Nanobody design against ribonuclease VapC46

The target was VapC46, a ribonuclease from Verrucomicrobiota. The site was a mostly helical surface with adjoining loops, where hydrophobic side chains lay among polar and charged ones.

Target sequence: MQVYLDTSAAVPLILQEPHSKAAVSAWKHVTQAWAWQWMRVEAEAALIRRKAGPEAWRHWRALSSRIEWLSFDESLFDQVCTFNRSLGLRAADAGHLFVCDRALRAVPSLTLLTFDSEMRDAAQRIGVPIFAG

Starting nanobody (VHH) sequence: QVQLVESGGGLVQAGGSLRLSCAASGSILRILDMGWYRQAPGKQREVVATSLSGGLTNYADSVKGRFTISRDNDKNTVDLQMNNLKPEDTADYYCRAFVELSRDYGGFYWGQGTQVTVSS

Predicted complex (target, then binder):
Amino acid sequence: MQVYLDTSAAVPLILQEPHSKAAVSAWKHVTQAWAWQWMRVEAEAALIRRKAGPEAWRHWRALSSRIEWLSFDESLFDQVCTFNRSLGLRAADAGHLFVCDRALRAVPSLTLLTFDSEMRDAAQRIGVPIFAG
Amino acid sequence: QVQLVESGGGLVQAGGSLRLSCAASGSILRILDMGWYRQAPGKQREVVATSLSGGLTNYADSVKGRFTISRDNDKNTVDLQMNNLKPEDTADYYCRAFVELSRDYGGFYWGQGTQVTVSS
């Protein structure tokens, strides 16, 4: 299955989190993962702030090598602002969902893999399907 | 306010054709993209076809070669020509538009949907 991997699903794969069992179970069905490049900054910040050891950094390097990293042109930032007006997401989450929505158009089988309820609700409101196993 | 109105749904036999139309109205400054989505009973809404302002179109794999999206920027309409229809195309079809408004920032808007039923 092809997924857009948000930070709430990526971090449980590299650090022990309440969602780690669910994240690992979901990951078994993933054949291709996509994520906005900004998720690299978020995941590494989580590792640094948690003072993660070498094992977690090794898991992160392994995970990150399996992700197709998406970027978007800075000219699109105004569209992200418009995109978020009706959704009310935090800035990074608005960017992630914007990138996911655009990627879905080129990868129609894409689903959002998230454990964040605000992301799930926003995705449903705009027609981005949620990964369901 | 923005209003999207779909039309053209109905009952058709397998192998038949339908043309869906969606018209956007309101205080619209610019339409950034428009698309067709569908939802079958018990399933999540899925993207069928999209048209970006630059003319780029995308299709779900299940409809490629059978469906054609076309957009008229002067009329703020998007149409979906559906050929060689199959029973699995049975769903509620929804138009979505991502728009900028004259005195507002804009956002996403949905039509109310139009039912397509394909009998075997």

All structures and outcomes here were computed, and none was measured at the bench. Residues are numbered sequentially along each chain, without an antibody numbering scheme.

In the starting model, the binder's CDR3 laid Phe98 and Phe108 against target Phe83, and its Arg96 formed a salt bridge with target Asp101. CDR1 and CDR2 gathered around target Arg105, while framework residues Gln44 and Trp110 met the target between Arg125 and Ile130. Each mutant was made from and compared with the best design so far, called the parent.

L32F changed a CDR1 leucine that rested against target Gln79. The result was a predicted gain, and this mutant became the parent. The phenylalanine met the same glutamine, perhaps offering it a broader, flatter surface.

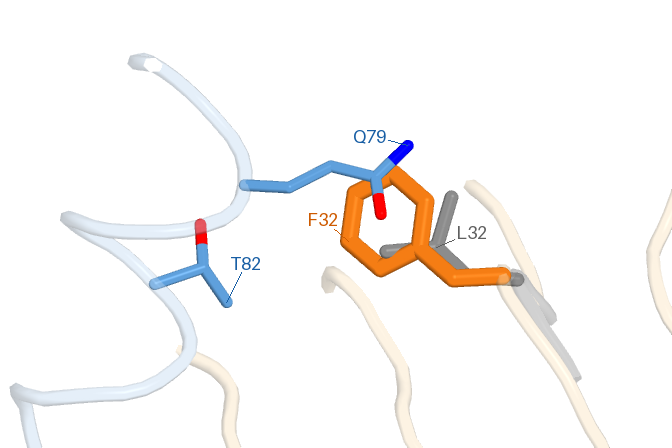
L32F beside target Gln79 and Thr82, with the old side chain in gray, the new one in orange and target residues in blue. The close-ups each come from a single predicted structure, whose polar contacts are dashed; the discussion ignores those that don't recur across predictions.

D33I replaced the CDR1 aspartate that formed a salt bridge with target Arg105. It was predicted to weaken binding greatly and was dropped. The nanobody could no longer be placed reliably on the target, probably because isoleucine offered nothing to balance the arginine's charge.

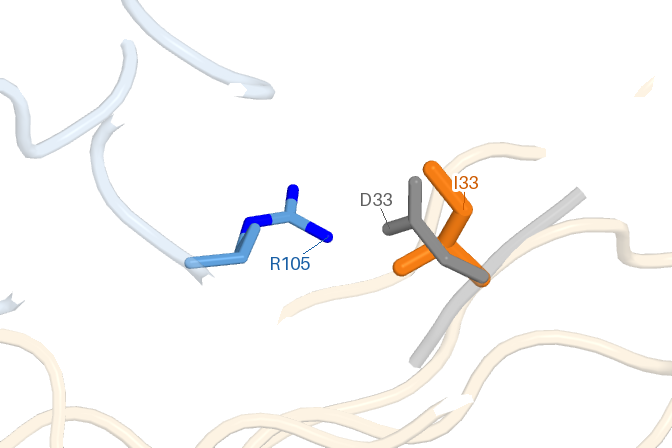
D33I overlaid on the parent's pose, with target Arg105.

F98V put valine in place of the CDR3 ring that lay against target Gln79, Thr82 and Phe83. The modelled interaction got weaker, so the phenylalanine stayed. Valine only grazed Thr82 and Phe83 and seemed too short to cover the patch. Binder Phe108 gained a backbone hydrogen bond to target Ser86 and a contact with Leu87, which apparently did not compensate.

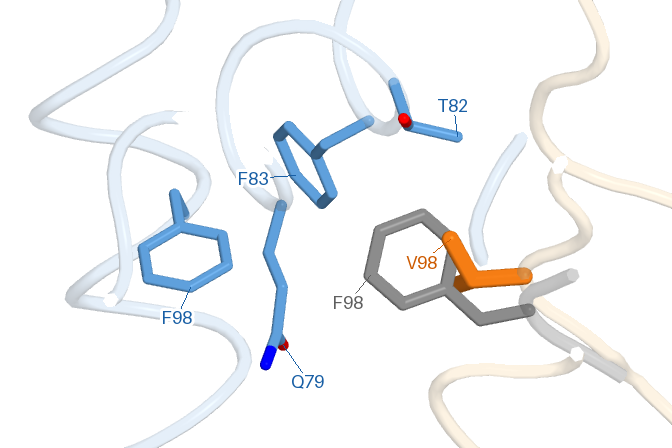
F98V with target Gln79, Thr82, Phe83 and Phe98.

F98I tried isoleucine at the same position, over the same three target residues. This mutant was predicted to bind much more weakly and was set aside. Isoleucine kept only the Thr82 contact, and binder Tyr37 lost touch with target Gly127. A branched chain probably could not stand in for a flat ring, though the contacts did not fully explain why it fared worse than valine.

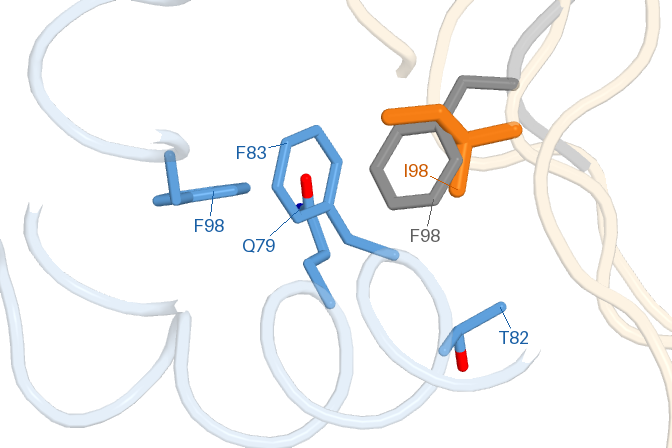
F98I with target Gln79, Thr82, Phe83 and Phe98.

D33W exchanged the CDR1 aspartate paired with target Arg105 for tryptophan. A large predicted loss followed, and the parent was retained. No dependable model of the complex emerged. Tryptophan can stack against arginine, but this position appeared to need the negative charge or compact shape of aspartate.

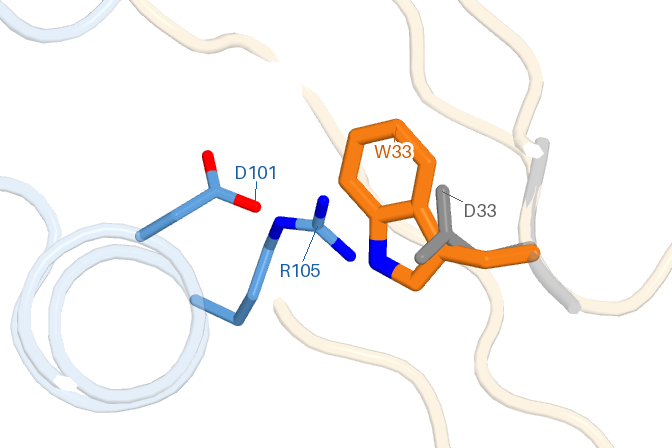
D33W overlaid on the parent's pose, with target Asp101 and Arg105.

G106D added an acidic side chain to a CDR3 glycine that brushed target Thr82 and Arg85. It was expected to hurt badly and was not kept. The binder's placement became uncertain despite the nearby arginine, suggesting that the loop lacked room for a side chain or needed a backbone shape that glycine adopts easily.

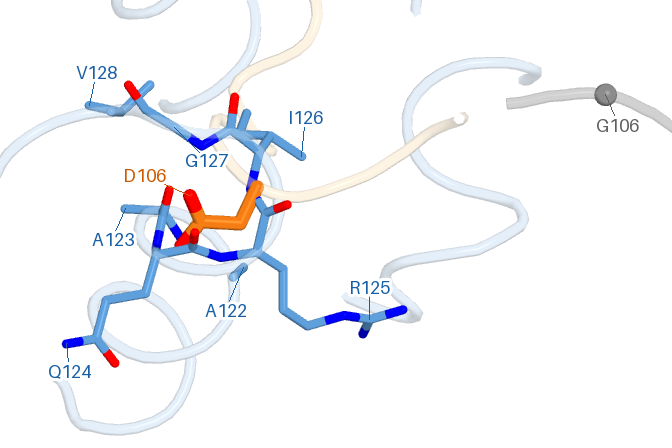
G106D overlaid on the parent's pose, with target residues Ala122 through Val128.

N58A trimmed a CDR2 asparagine that leaned on target Arg105. Predicted binding was essentially unchanged, and the parent stood. Alanine still reached Arg105, although binder Val47 lost its contact with target Leu104. The asparagine's amide therefore seemed to contribute little.

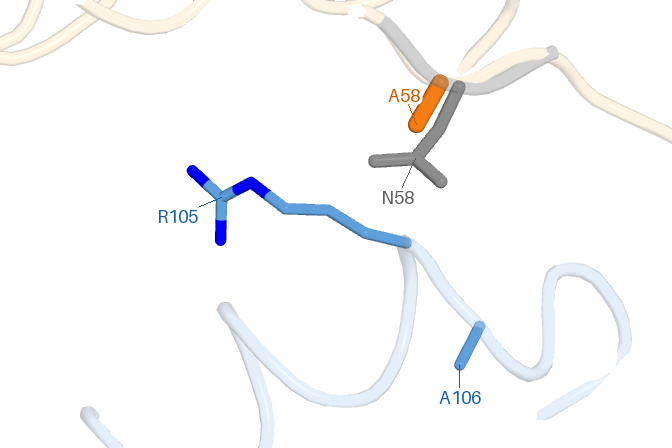
N58A with target Arg105 and Ala106.

F108Y added a hydroxyl to the CDR3 ring that contacted target Phe83 and Ile126. The mutation was predicted to weaken binding and was discarded. Tyrosine kept Ile126 but traded Phe83 for Leu87, while binder Asp33 gained packing against target Arg105. The longer, more polar side chain may have sat less comfortably in this hydrophobic spot.

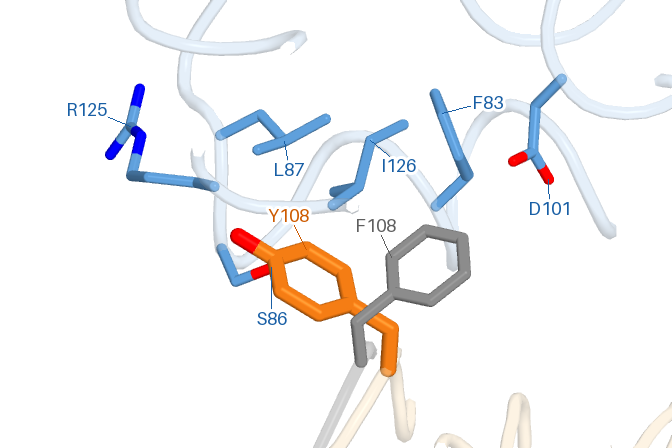
F108Y among target residues including Phe83, Leu87 and Ile126.

T50Y placed an aromatic ring where a CDR2 threonine touched target Arg105. This was a predicted loss, so threonine remained. Tyrosine still lay against the arginine, and binder Asn58 gained a hydrogen bond to that residue's backbone. These contacts did not account for the loss.

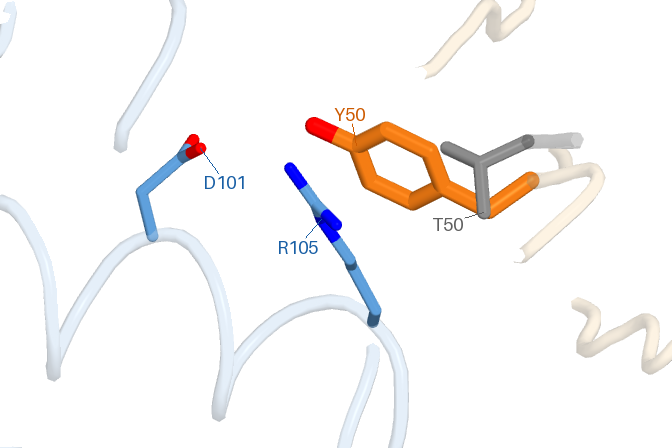
T50Y with target Asp101 and Arg105.

F108W enlarged the CDR3 ring sitting on target Phe83 and Ile126. The modelled interaction got far weaker, and the mutant was dropped. It had no trustworthy bound arrangement. Together with the tyrosine result, this suggested little room for anything larger than phenylalanine.

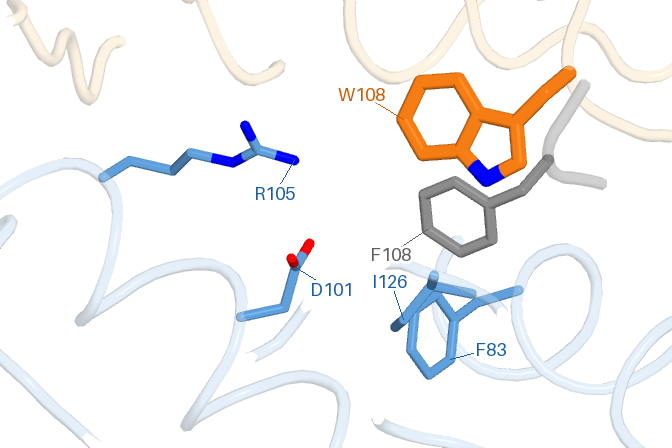
F108W with target Phe83, Asp101, Arg105 and Ile126.

F98S swapped the CDR3 ring spanning target Gln79, Thr82 and Phe83 for a small polar residue. Binding was predicted to weaken sharply, leaving the parent in place. The complex could not be modelled with confidence, plausibly because serine left most of the ring's footprint empty.

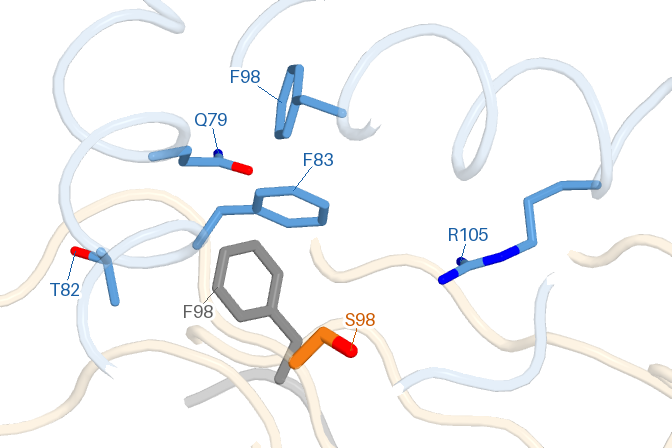
F98S overlaid on the parent's pose, with target Gln79, Thr82, Phe83, Phe98 and Arg105.

G106E tried a longer acid at the CDR3 glycine that skimmed target Thr82 and Arg85. It gave a large predicted loss and was not carried forward. No reliable pose was found. Extra reach did not rescue the acid, consistent with a constraint on space or loop shape.

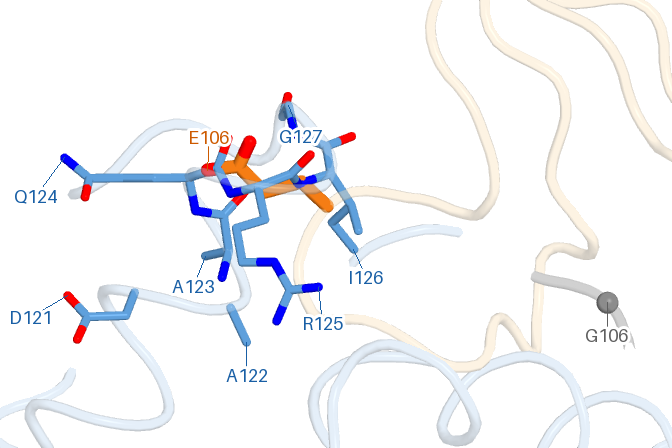
G106E overlaid on the parent's pose, with target residues Asp121 through Gly127.

F98Y added a hydroxyl to the CDR3 phenylalanine lying across target Gln79, Thr82 and Phe83. The mutant was predicted to bind far more weakly and was rejected. Its position on the target was unresolved. An aromatic ring alone seemed insufficient, perhaps because the hydroxyl had neither room nor a hydrogen-bonding partner.

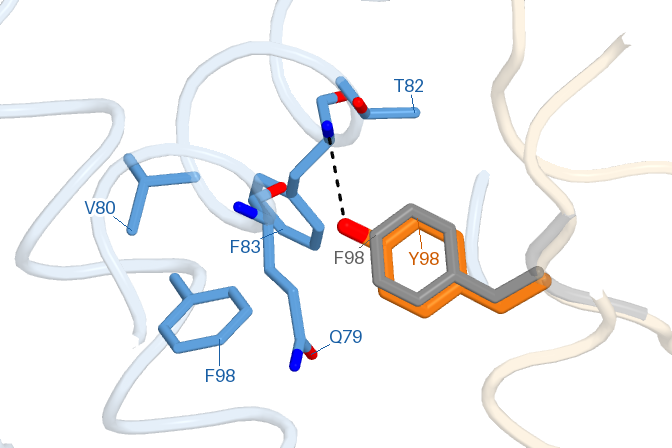
F98Y with target Gln79, Val80, Thr82, Phe83 and Phe98.

F108I substituted a branched aliphatic chain for the CDR3 ring against target Phe83 and Ile126. It was predicted to strengthen binding and joined L32F in the parent. Isoleucine held both contacts, and its backbone formed a hydrogen bond to target Ser86. Binder Phe98 also reached the target's own Phe98. A smaller residue that was still hydrophobic may have let the loop settle closer.

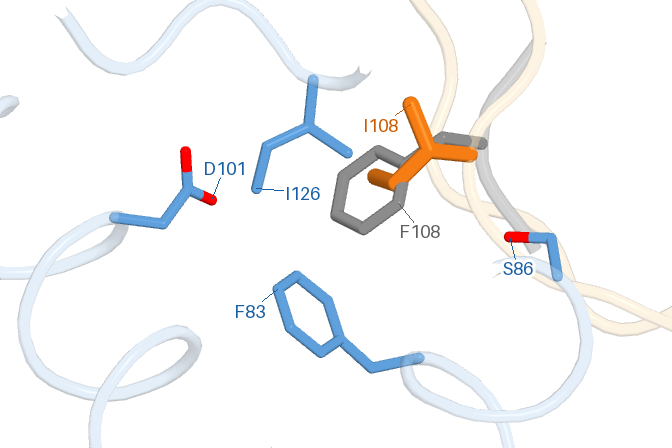
F108I with target Phe83, Ser86, Asp101 and Ile126.

N58S turned the CDR2 asparagine touching target Arg105 into serine. The mutation was expected to help, and it was carried into the parent. Serine contacted the same arginine. A small polar group may have suited this spot, but the contacts did not show why serine outperformed asparagine when alanine had not.

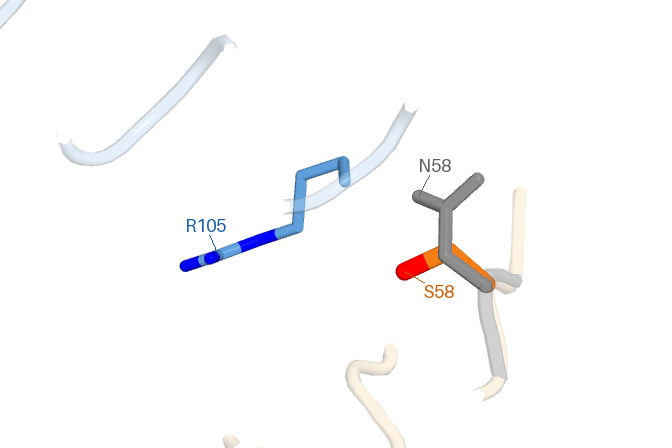
N58S with target Arg105.

G106V introduced a nonpolar side chain at the CDR3 glycine, which by now lightly touched target Thr82, Arg85 and Ser86. The predicted loss was large, and glycine stayed. Once more the binder had no convincing placement. Since valine behaved like the two acids, crowding or backbone strain was a likelier cause than charge.

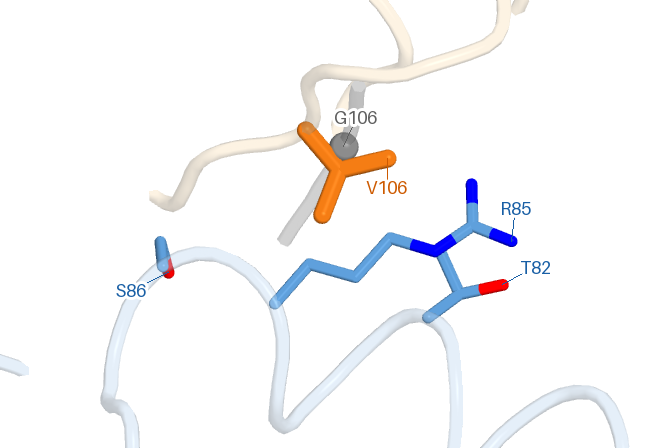
G106V with target Thr82, Arg85 and Ser86.

F98G removed the CDR3 side chain that contacted target Gln79, Thr82, Phe83 and Phe98. The modelled interaction became much weaker, and the parent was kept. No well-defined complex remained, probably because the ring's packing was gone and the loop was more flexible.

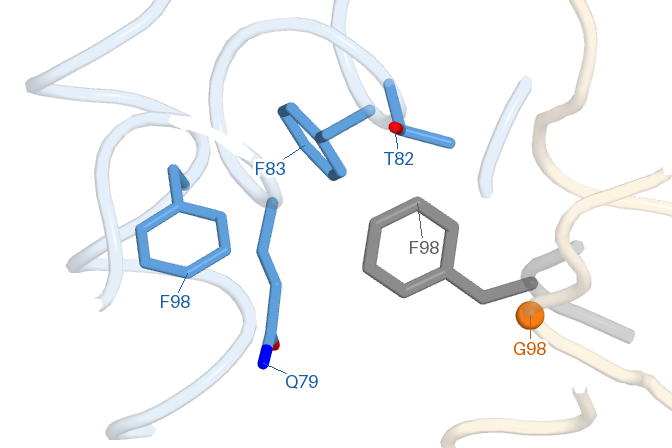
F98G with target Gln79, Thr82, Phe83 and Phe98.

The best design overall carried L32F, N58S and F108I. It was predicted to bind much more tightly than the starting nanobody, and its interface was modelled with confidence.

Final sequence: QVQLVESGGGLVQAGGSLRLSCAASGSILRIFDMGWYRQAPGKQREVVATSLSGGLTSYADSVKGRFTISRDNDKNTVDLQMNNLKPEDTADYYCRAFVELSRDYGGIYWGQGTQVTVSS

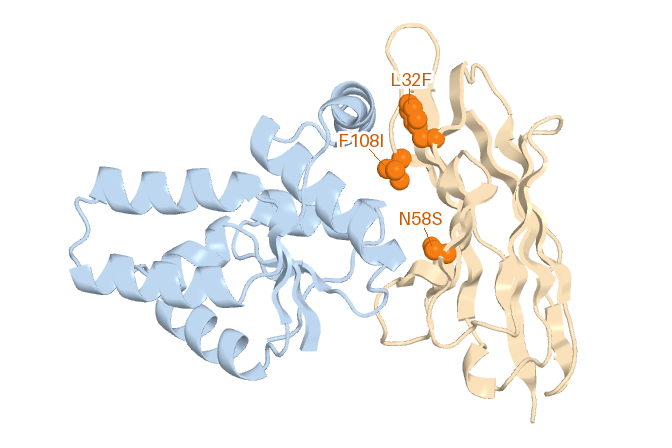
The whole final complex, with the target in pale blue, the binder in pale orange and the side chains changed by L32F, N58S and F108I as orange spheres.

The predictions favored a closely fitted hydrophobic center around target Phe83 and Ile126, supplied by CDR3. Binder position 98 needed phenylalanine, which beat every replacement tried, and position 108 did best with the more compact isoleucine. Around that center, the binder was best served by phenylalanine at 32, against target Gln79 and Thr82, and by glycine at 106. Toward target Arg105, the preferred binder residues were small and polar or acidic: Asp33, Thr50 and Ser58, although only Ser58 of these was a clear contact in the final model. Binder Arg96, Gln44 and Trp110 supplied hydrogen bonds to the target backbone, and Arg96 kept its salt bridge with target Asp101, but none of the three was varied. The binder changes that the predictions argued against were smaller or hydroxylated residues at 98, larger rings at 108, a side chain at 106, hydrophobic residues at 33 and tyrosine at 50.